Target, an SCP domain-containing protein from flowering plants (Mesangiospermae): MPLHCILITLFISITTTTAHPPLSPLTPDNQTTYTVSKSLCWAWGCLSEPLEFLVDHNTVRASHWEPPLMWDSQLERYARWWAGQRKADCRLQHSFPEGGFQLGENVFWGGYGLDWTPTDAVRAWAGEGRYYTYATNACDEGRVCGHYTQIVWRNTRRIGCARVVCDGKRGVFITCNYYPPGNYIGQRPY

Starting design, a 63-residue minibinder: METINVRLRKNNSPGDDGIAVYAVYLEKTDDEGPPIYQLLRFRADPKDKAEIRRKVLEAIDSI

Co-folded model of the target and the binder:
Amino acid sequence: MPLHCILITLFISITTTTAHPPLSPLTPDNQTTYTVSKSLCWAWGCLSEPLEFLVDHNTVRASHWEPPLMWDSQLERYARWWAGQRKADCRLQHSFPEGGFQLGENVFWGGYGLDWTPTDAVRAWAGEGRYYTYATNACDEGRVCGHYTQIVWRNTRRIGCARVVCDGKRGVFITCNYYPPGNYIGQRPY
Amino acid sequence: METINVRLRKNNSPGDDGIAVYAVYLEKTDDEGPPIYQLLRFRADPKDKAEIRRKVLEAIDSI
Repeated sequence: MPLHCILITLFISITTTTAHPPLSPLTPDNQTTYTVSKSLCWAWGCLSEPLEFLVDHNTVRASHWEPPLMWDSQLERYARWWAGQRKADCRLQHSFPEGGFQLGENVFWGGYGLDWTPTDAVRAWAGEGRYYTYATNACDEGRVCGHYTQIVWRNTRRIGCARVVCDGKRGVFITCNYYPPGNYIGQRPY
Repeated sequence: METINVRLRKNNSPGDDGIAVYAVYLEKTDDEGPPIYQLLRFRADPKDKAEIRRKVLEAIDSI
């Protein structure tokens, strides 16, 4: 008599493909933010991509006395979906969340031949801060500052990011999503 | 030659006061470099078309 023969009835639901993973409702932070993470290892140690993204963001935010962002698995799943949508063409392009959800988003593309990292993306985005003038809440003419202002947006609490090596030697696509979103016109990030 | 592509997206669930959140997707291209993207937001009554136009133009001017 089999002691562990359990009849598991699998309900296979064939549903039409959704454009993105569910985002609603966004729940309070999960305290275990790294249960599903990929690790990036070097000869001297391993640093997961989520941790690299998070440390780089929070280093910038700490310089402004801002609360750290917390990793959010729902945002990470969304970012992985969007990066997957870009894998074939690697186009530098924003996503459009369904259901009317409003997310902050930073996107990055790095050309083929270099192993572009989360740190490379965050450094490029945060570097726009050199063009931002707080007193006027303005960006230097001919520049954009929106990637920086989203990173340092005080009311943003949660982040999730993904990185994909694109097909056909098209480079690397990196995307981060933020909640609540920042970059409200006329509002300062801090 | 510069081209600015603008996409505007309203949330589907207006607030209790009828105010919606609009996301403005800006893409600036020229003949020489990679595109520049910026994502901005504003709140407006969907019936106030003049305010929406003014905010979109303000967003365009930021890039």

The site consists mostly of target loops, around L92 to L103, R143 to C145 and P181 to Q187. The binder's third strand runs across it, pairing backbone to backbone with target N183 and I185, while its first two strands reach target F96. All structures and binding outcomes here are computer predictions, not measurements. Each mutant is compared with the parent sequence, meaning the best design so far.

Binder K10, on the first strand, only grazes target Q102. What is the predicted binding outcome of K10R? No meaningful shift, so the lysine stays. Arginine merely brushes target G100 and Q102, and probably changes little because it keeps the same charge at a peripheral position.

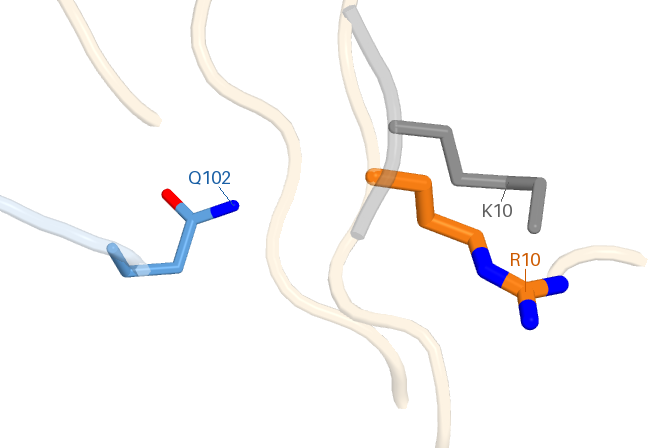
K10R beside target Q102, with the old side chain gray, the new one orange and the target's residues blue. Here and below, any dashes link polar atoms that lie close in one sampled model; some don't hold up in repeat predictions, and the text doesn't count them.

Binder L39, on the third strand, rests against target H94 and E105, and its backbone hydrogen-bonds to target N183. Is the L39Y mutant predicted to bind less well than the parent sequence? Yes, less well. Tyrosine trades those contacts for target F96, and neighbouring binder Q38 loses its hydrogen bonds. The larger ring may disturb how the strand sits.

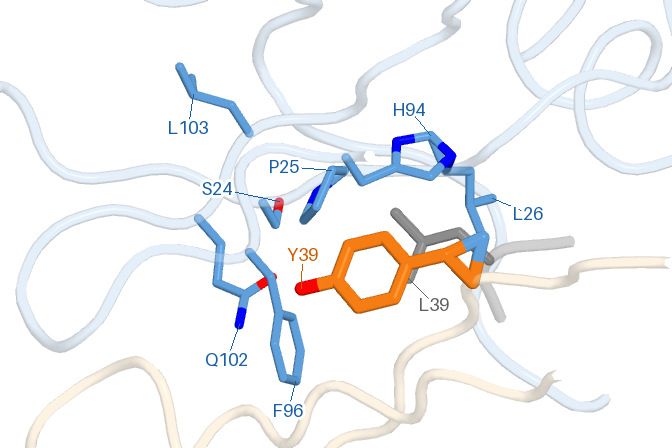
L39Y among target residues including H94, F96, Q102 and L103.

Binder S62, on the helix, lightly touches target R143. Is predicted binding lower or higher after S62N? Lower. Asparagine makes the same faint contact, while binder Q38 loses its bonds to the backbone of target C145 and G146. The local contacts do not explain why.

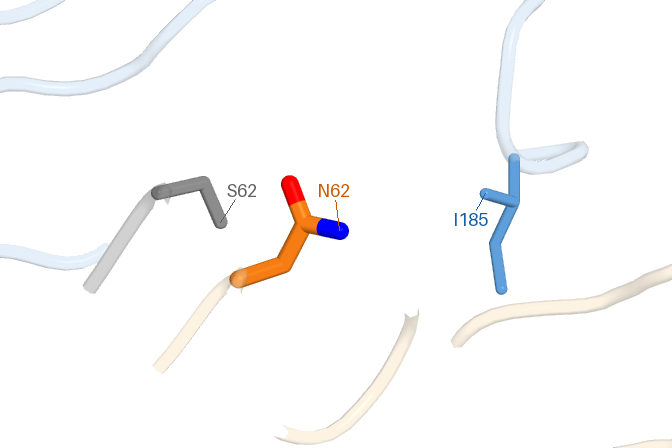
S62N, shown with target I185.

Binder K55, also on the helix, just reaches target I185. Is the interaction likely to be reinforced by K55L? Yes, it is predicted to strengthen, and this mutant becomes the parent sequence. Leucine still only grazes I185, while binder M1 gains a contact with target L7. No direct contact accounts for the gain, though removing the lysine's charge may help.

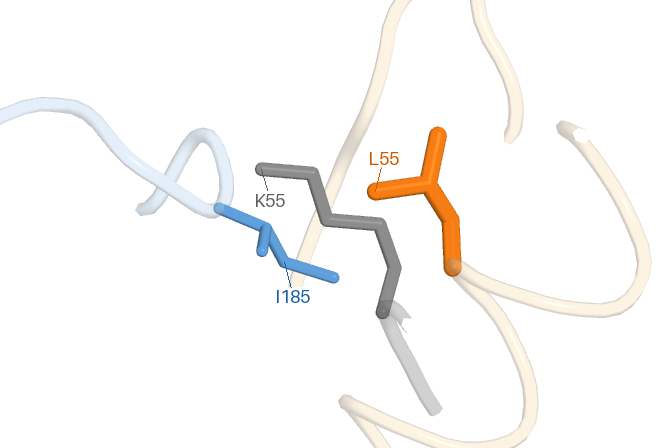
K55L near target I185.

Binder Q38, on the third strand, lies against target V144 and G146 and hydrogen-bonds to the backbone of target C145 and G146. How is predicted binding affected by Q38R? Very negatively. Arginine bonds to the backbone of target R143 instead, and the binder shifts. It seems unable to reproduce the fit of glutamine's shorter, neutral amide.

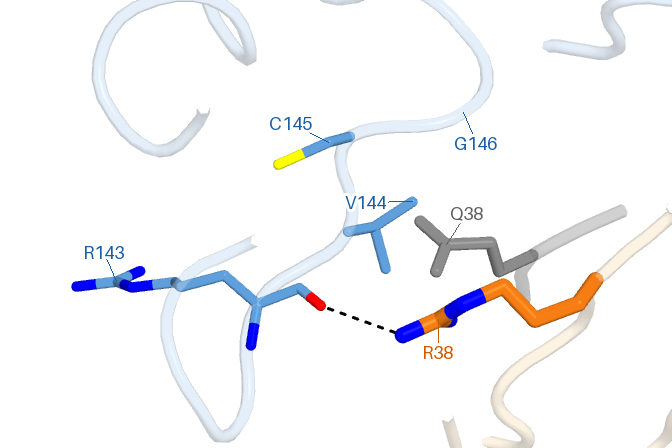
Q38R with target R143, V144, C145 and G146.

With binder Q38 still bonded to that stretch of backbone in the parent sequence, what effect does Q38Y have on affinity? Predicted affinity decreases sharply. Tyrosine retains only the contact with target V144, and binder Y37 loses several of its own. Both substitutions suggest that glutamine's hydrogen bonds help anchor the strand.

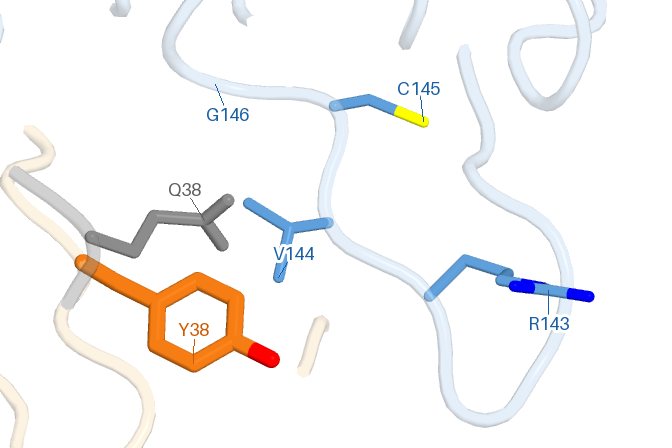
Q38Y with target R143, V144, C145 and G146.

Binder L40, on the third strand, leans on target I185. What is the predicted binding outcome of L40R? A large reduction. Arginine still reaches I185, but binder L39 loses its contact with target E105 and its backbone bond to target N183. A long, charged side chain probably suits this hydrophobic spot poorly.

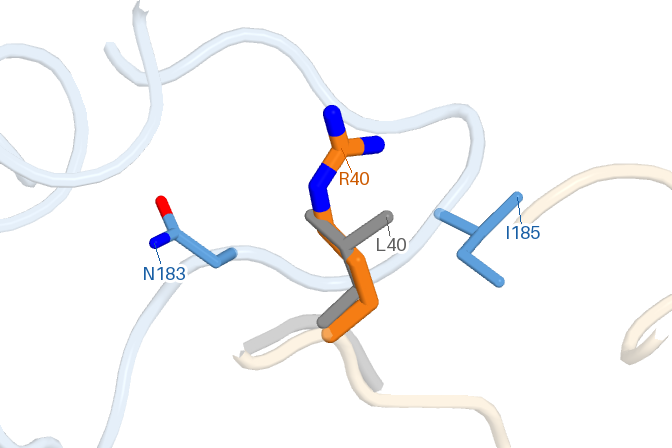
L40R beside target N183 and I185.

Binder R7, on the first strand, lies against target F96. Is the R7F mutant expected to bind less well than the parent sequence? Yes, much less well. Phenylalanine finds no lasting partner, and binder V21 and Q38 lose contacts too. Arginine's reach, and the attraction of its positive charge to an aromatic ring, may be what matters.

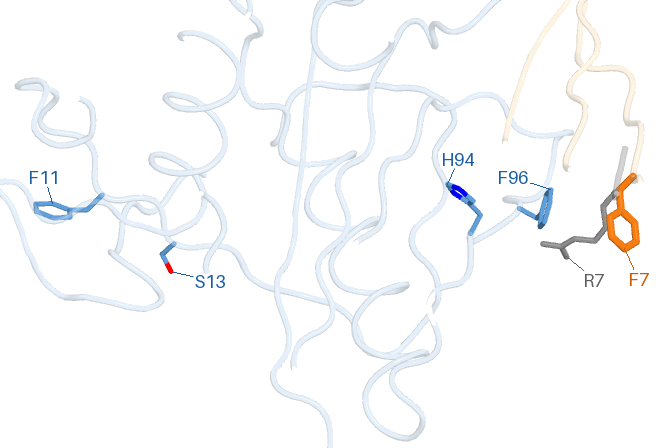
R7F with target F11, S13, H94 and F96.

Binder R43, on the third strand, sits against target Y184. Is predicted binding lower or higher after R43V? Far lower. The mutant cannot be placed reliably on the target, so its contacts are unknown. Valine may simply be too short to cover the tyrosine ring.

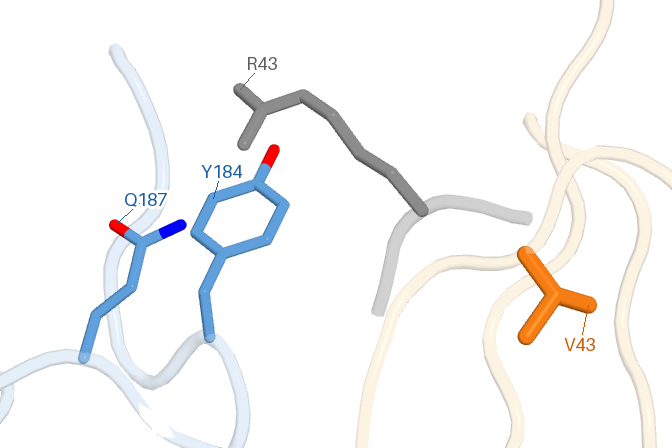
R43V laid onto the parent sequence's pose, with target Y184 and Q187.

Binder R41, on the third strand, hydrogen-bonds to target Q102 and the backbone of target L103, touches target P181 and Y184, and supplies the backbone pairing with N183 and I185. Is the interaction likely to be reinforced by R41F? No, it is predicted to weaken. Phenylalanine keeps the pairing and contacts target Q102, G104, P181 and Y184, but the side-chain hydrogen bonds vanish and the binder moves. Packing apparently cannot fully replace them.

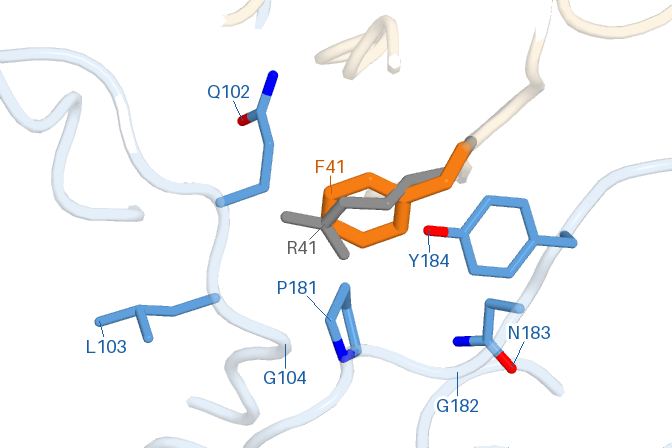
R41F among target residues including Q102, L103, G104, P181 and Y184.

Binder L55, the leucine introduced on the helix, skims target I185. How is predicted binding affected by L55G? Hardly at all, and leucine is retained. Glycine is similarly marginal to the interface, while binder N12 gains a bond to the backbone of target G99. The earlier gain may therefore owe more to losing lysine than to adding leucine.

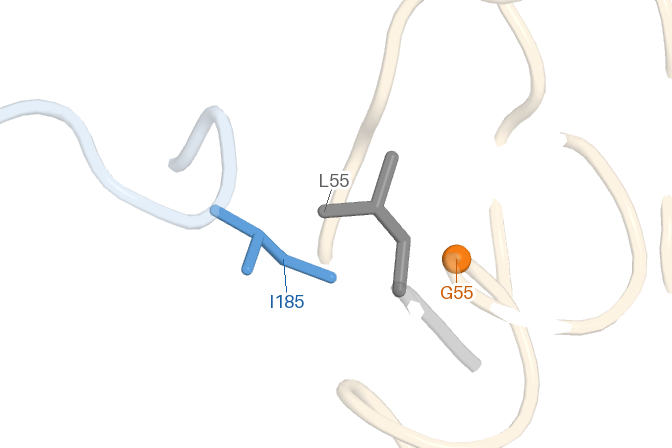
L55G near target I185.

Binder L39 still contacts target H94, E105 and N183. What effect does L39Y have on affinity now that the parent sequence carries K55L? Predicted affinity falls steeply. Tyrosine touches target H94, F96 and E105, but the backbone bond to N183 is again lost, and the binder shifts. In both backgrounds, the ring seems too bulky for the strand's original seating.

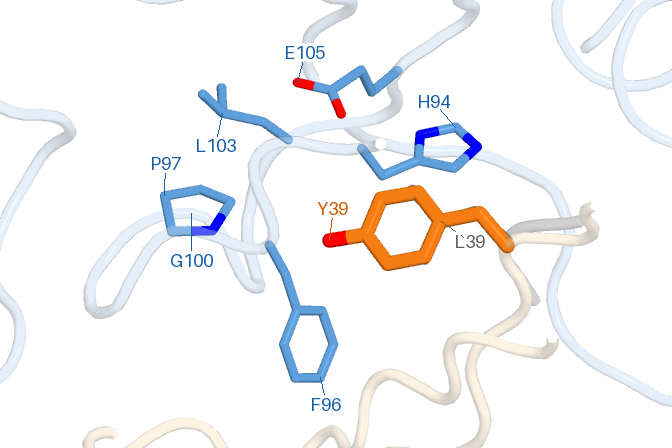
L39Y among target residues including H94, F96 and E105.

Binder V21, on the second strand, nestles against target Q102 and Y184. What is the predicted binding outcome of V21P? A large reduction. Proline only brushes target F101, the binder repositions, and binder Q38 and R41 lose some hydrogen bonding. Proline has a constrained backbone and no amide hydrogen, so it probably distorts the strand.

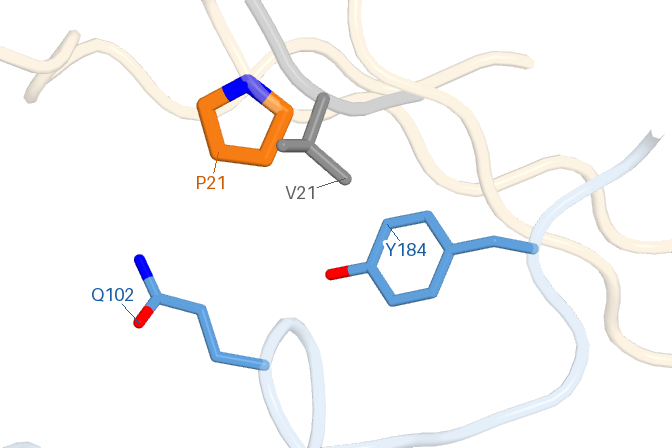
V21P beside target Q102 and Y184.

In the parent sequence, binder I4 on the first strand pairs its backbone with that of target T9, outside the main site. Is the I4L mutant predicted to bind less well? Yes, less well. Leucine holds no stable target contact, and binder M1 loses target L7. Isoleucine's branching near the backbone favors strands, which may support this pairing.

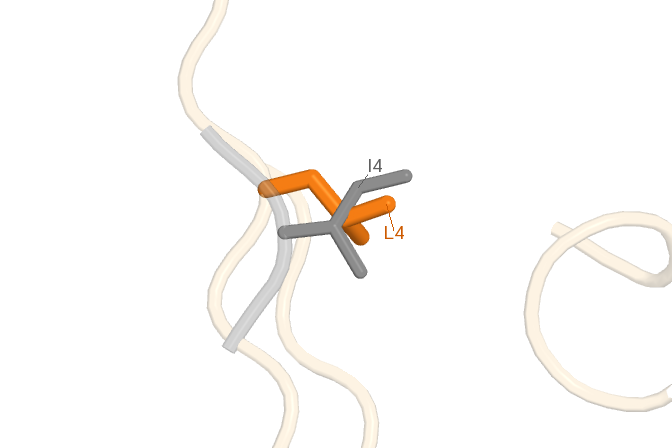
I4L, with no target residue close enough to be drawn.

Back at binder R7, which rests on target F96, is predicted binding lower or higher after R7W? Much lower. Tryptophan contacts target F11 and F96, but binder V21 loses target Q102 and binder Q38 loses its bond to target G146. Neither aromatic replacement appears to substitute for a flexible, charged arginine, even when it reaches F96.

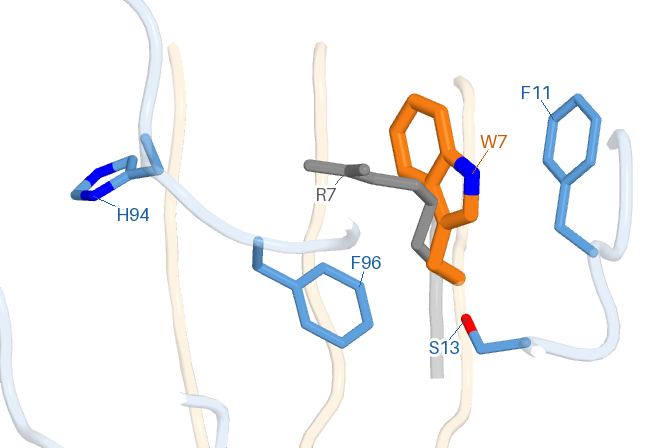
R7W with target F11, S13, H94 and F96.

Binder L40 makes a hydrophobic contact with target I185. Is the interaction likely to be reinforced by L40F? No, the prediction is that it is undermined. Phenylalanine keeps that contact, and only the one between binder N11 and target G100 disappears, which explains little. Taken with L40R, this suggests that size and shape matter here as well as hydrophobicity.

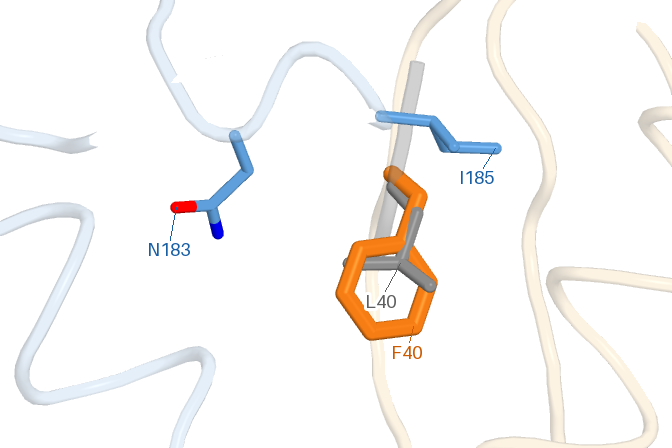
L40F beside target N183 and I185.

Binder Y37, on the third strand, covers target L92, Q93 and H94 and hydrogen-bonds to the backbone of L92. How is predicted binding affected by Y37S? Positively, and the mutation is kept. Serine still touches L92 and H94 and hydrogen-bonds to target H147. Binder R7 gains a bond to the H94 backbone, and binder Y25 and E27 reach target P97 and Q93 respectively, although binder L39 loses H94 and binder R41 its bond to target Q102. The smaller side chain may let this target loop settle closer to the binder's sheet.

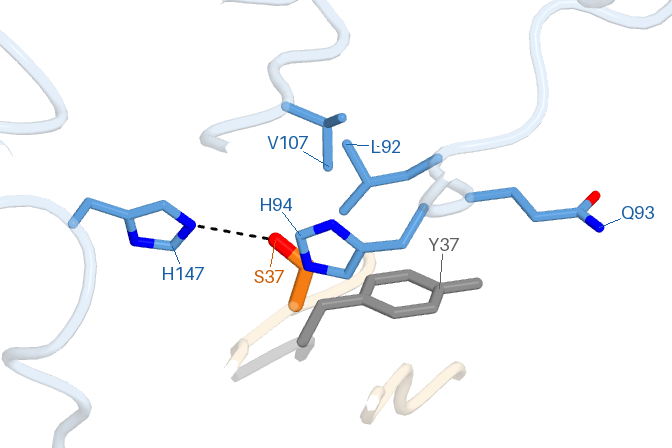
Y37S with target L92, Q93, H94, V107 and H147.

The best design carries K55L and Y37S and is predicted to bind far better than the start, with a confidently modelled interface: METINVRLRKNNSPGDDGIAVYAVYLEKTDDEGPPISQLLRFRADPKDKAEIRRLVLEAIDSI

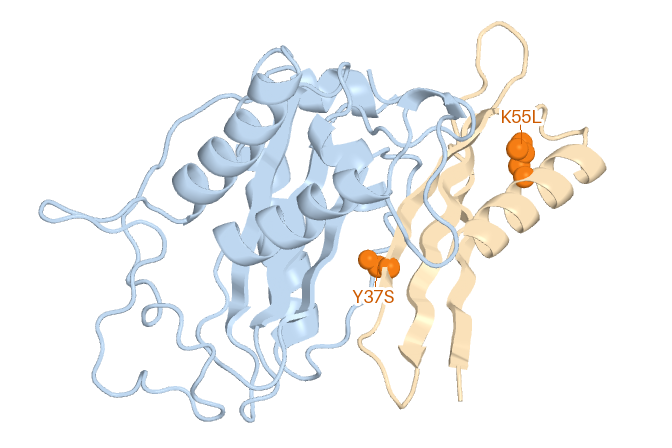
The whole final complex, with the target pale blue, the binder pale orange and the side chains from K55L and Y37S as orange spheres.

Against this target, the predictions favor a binder whose third strand carries the interface. That means a small polar serine at 37, glutamine at 38 to bond with the backbone of target C145 and G146, and leucines at 39 and 40. Arginine is favored at 41 for its hydrogen bonding, and at 43 and first-strand position 7 to lie against the rings of target Y184 and F96. Strand-friendly valine at 21 and isoleucine at 4 lend support, while at 55 either leucine or glycine is preferred to lysine.

The predictions disfavor aromatic replacements at binder positions 7 and 38 to 41, arginine at 38 or 40, valine at 43, proline at 21, leucine at 4 and asparagine at 62. A larger side chain that adds a local contact can still lower predicted binding, so check what happens to its neighbours' hydrogen bonds.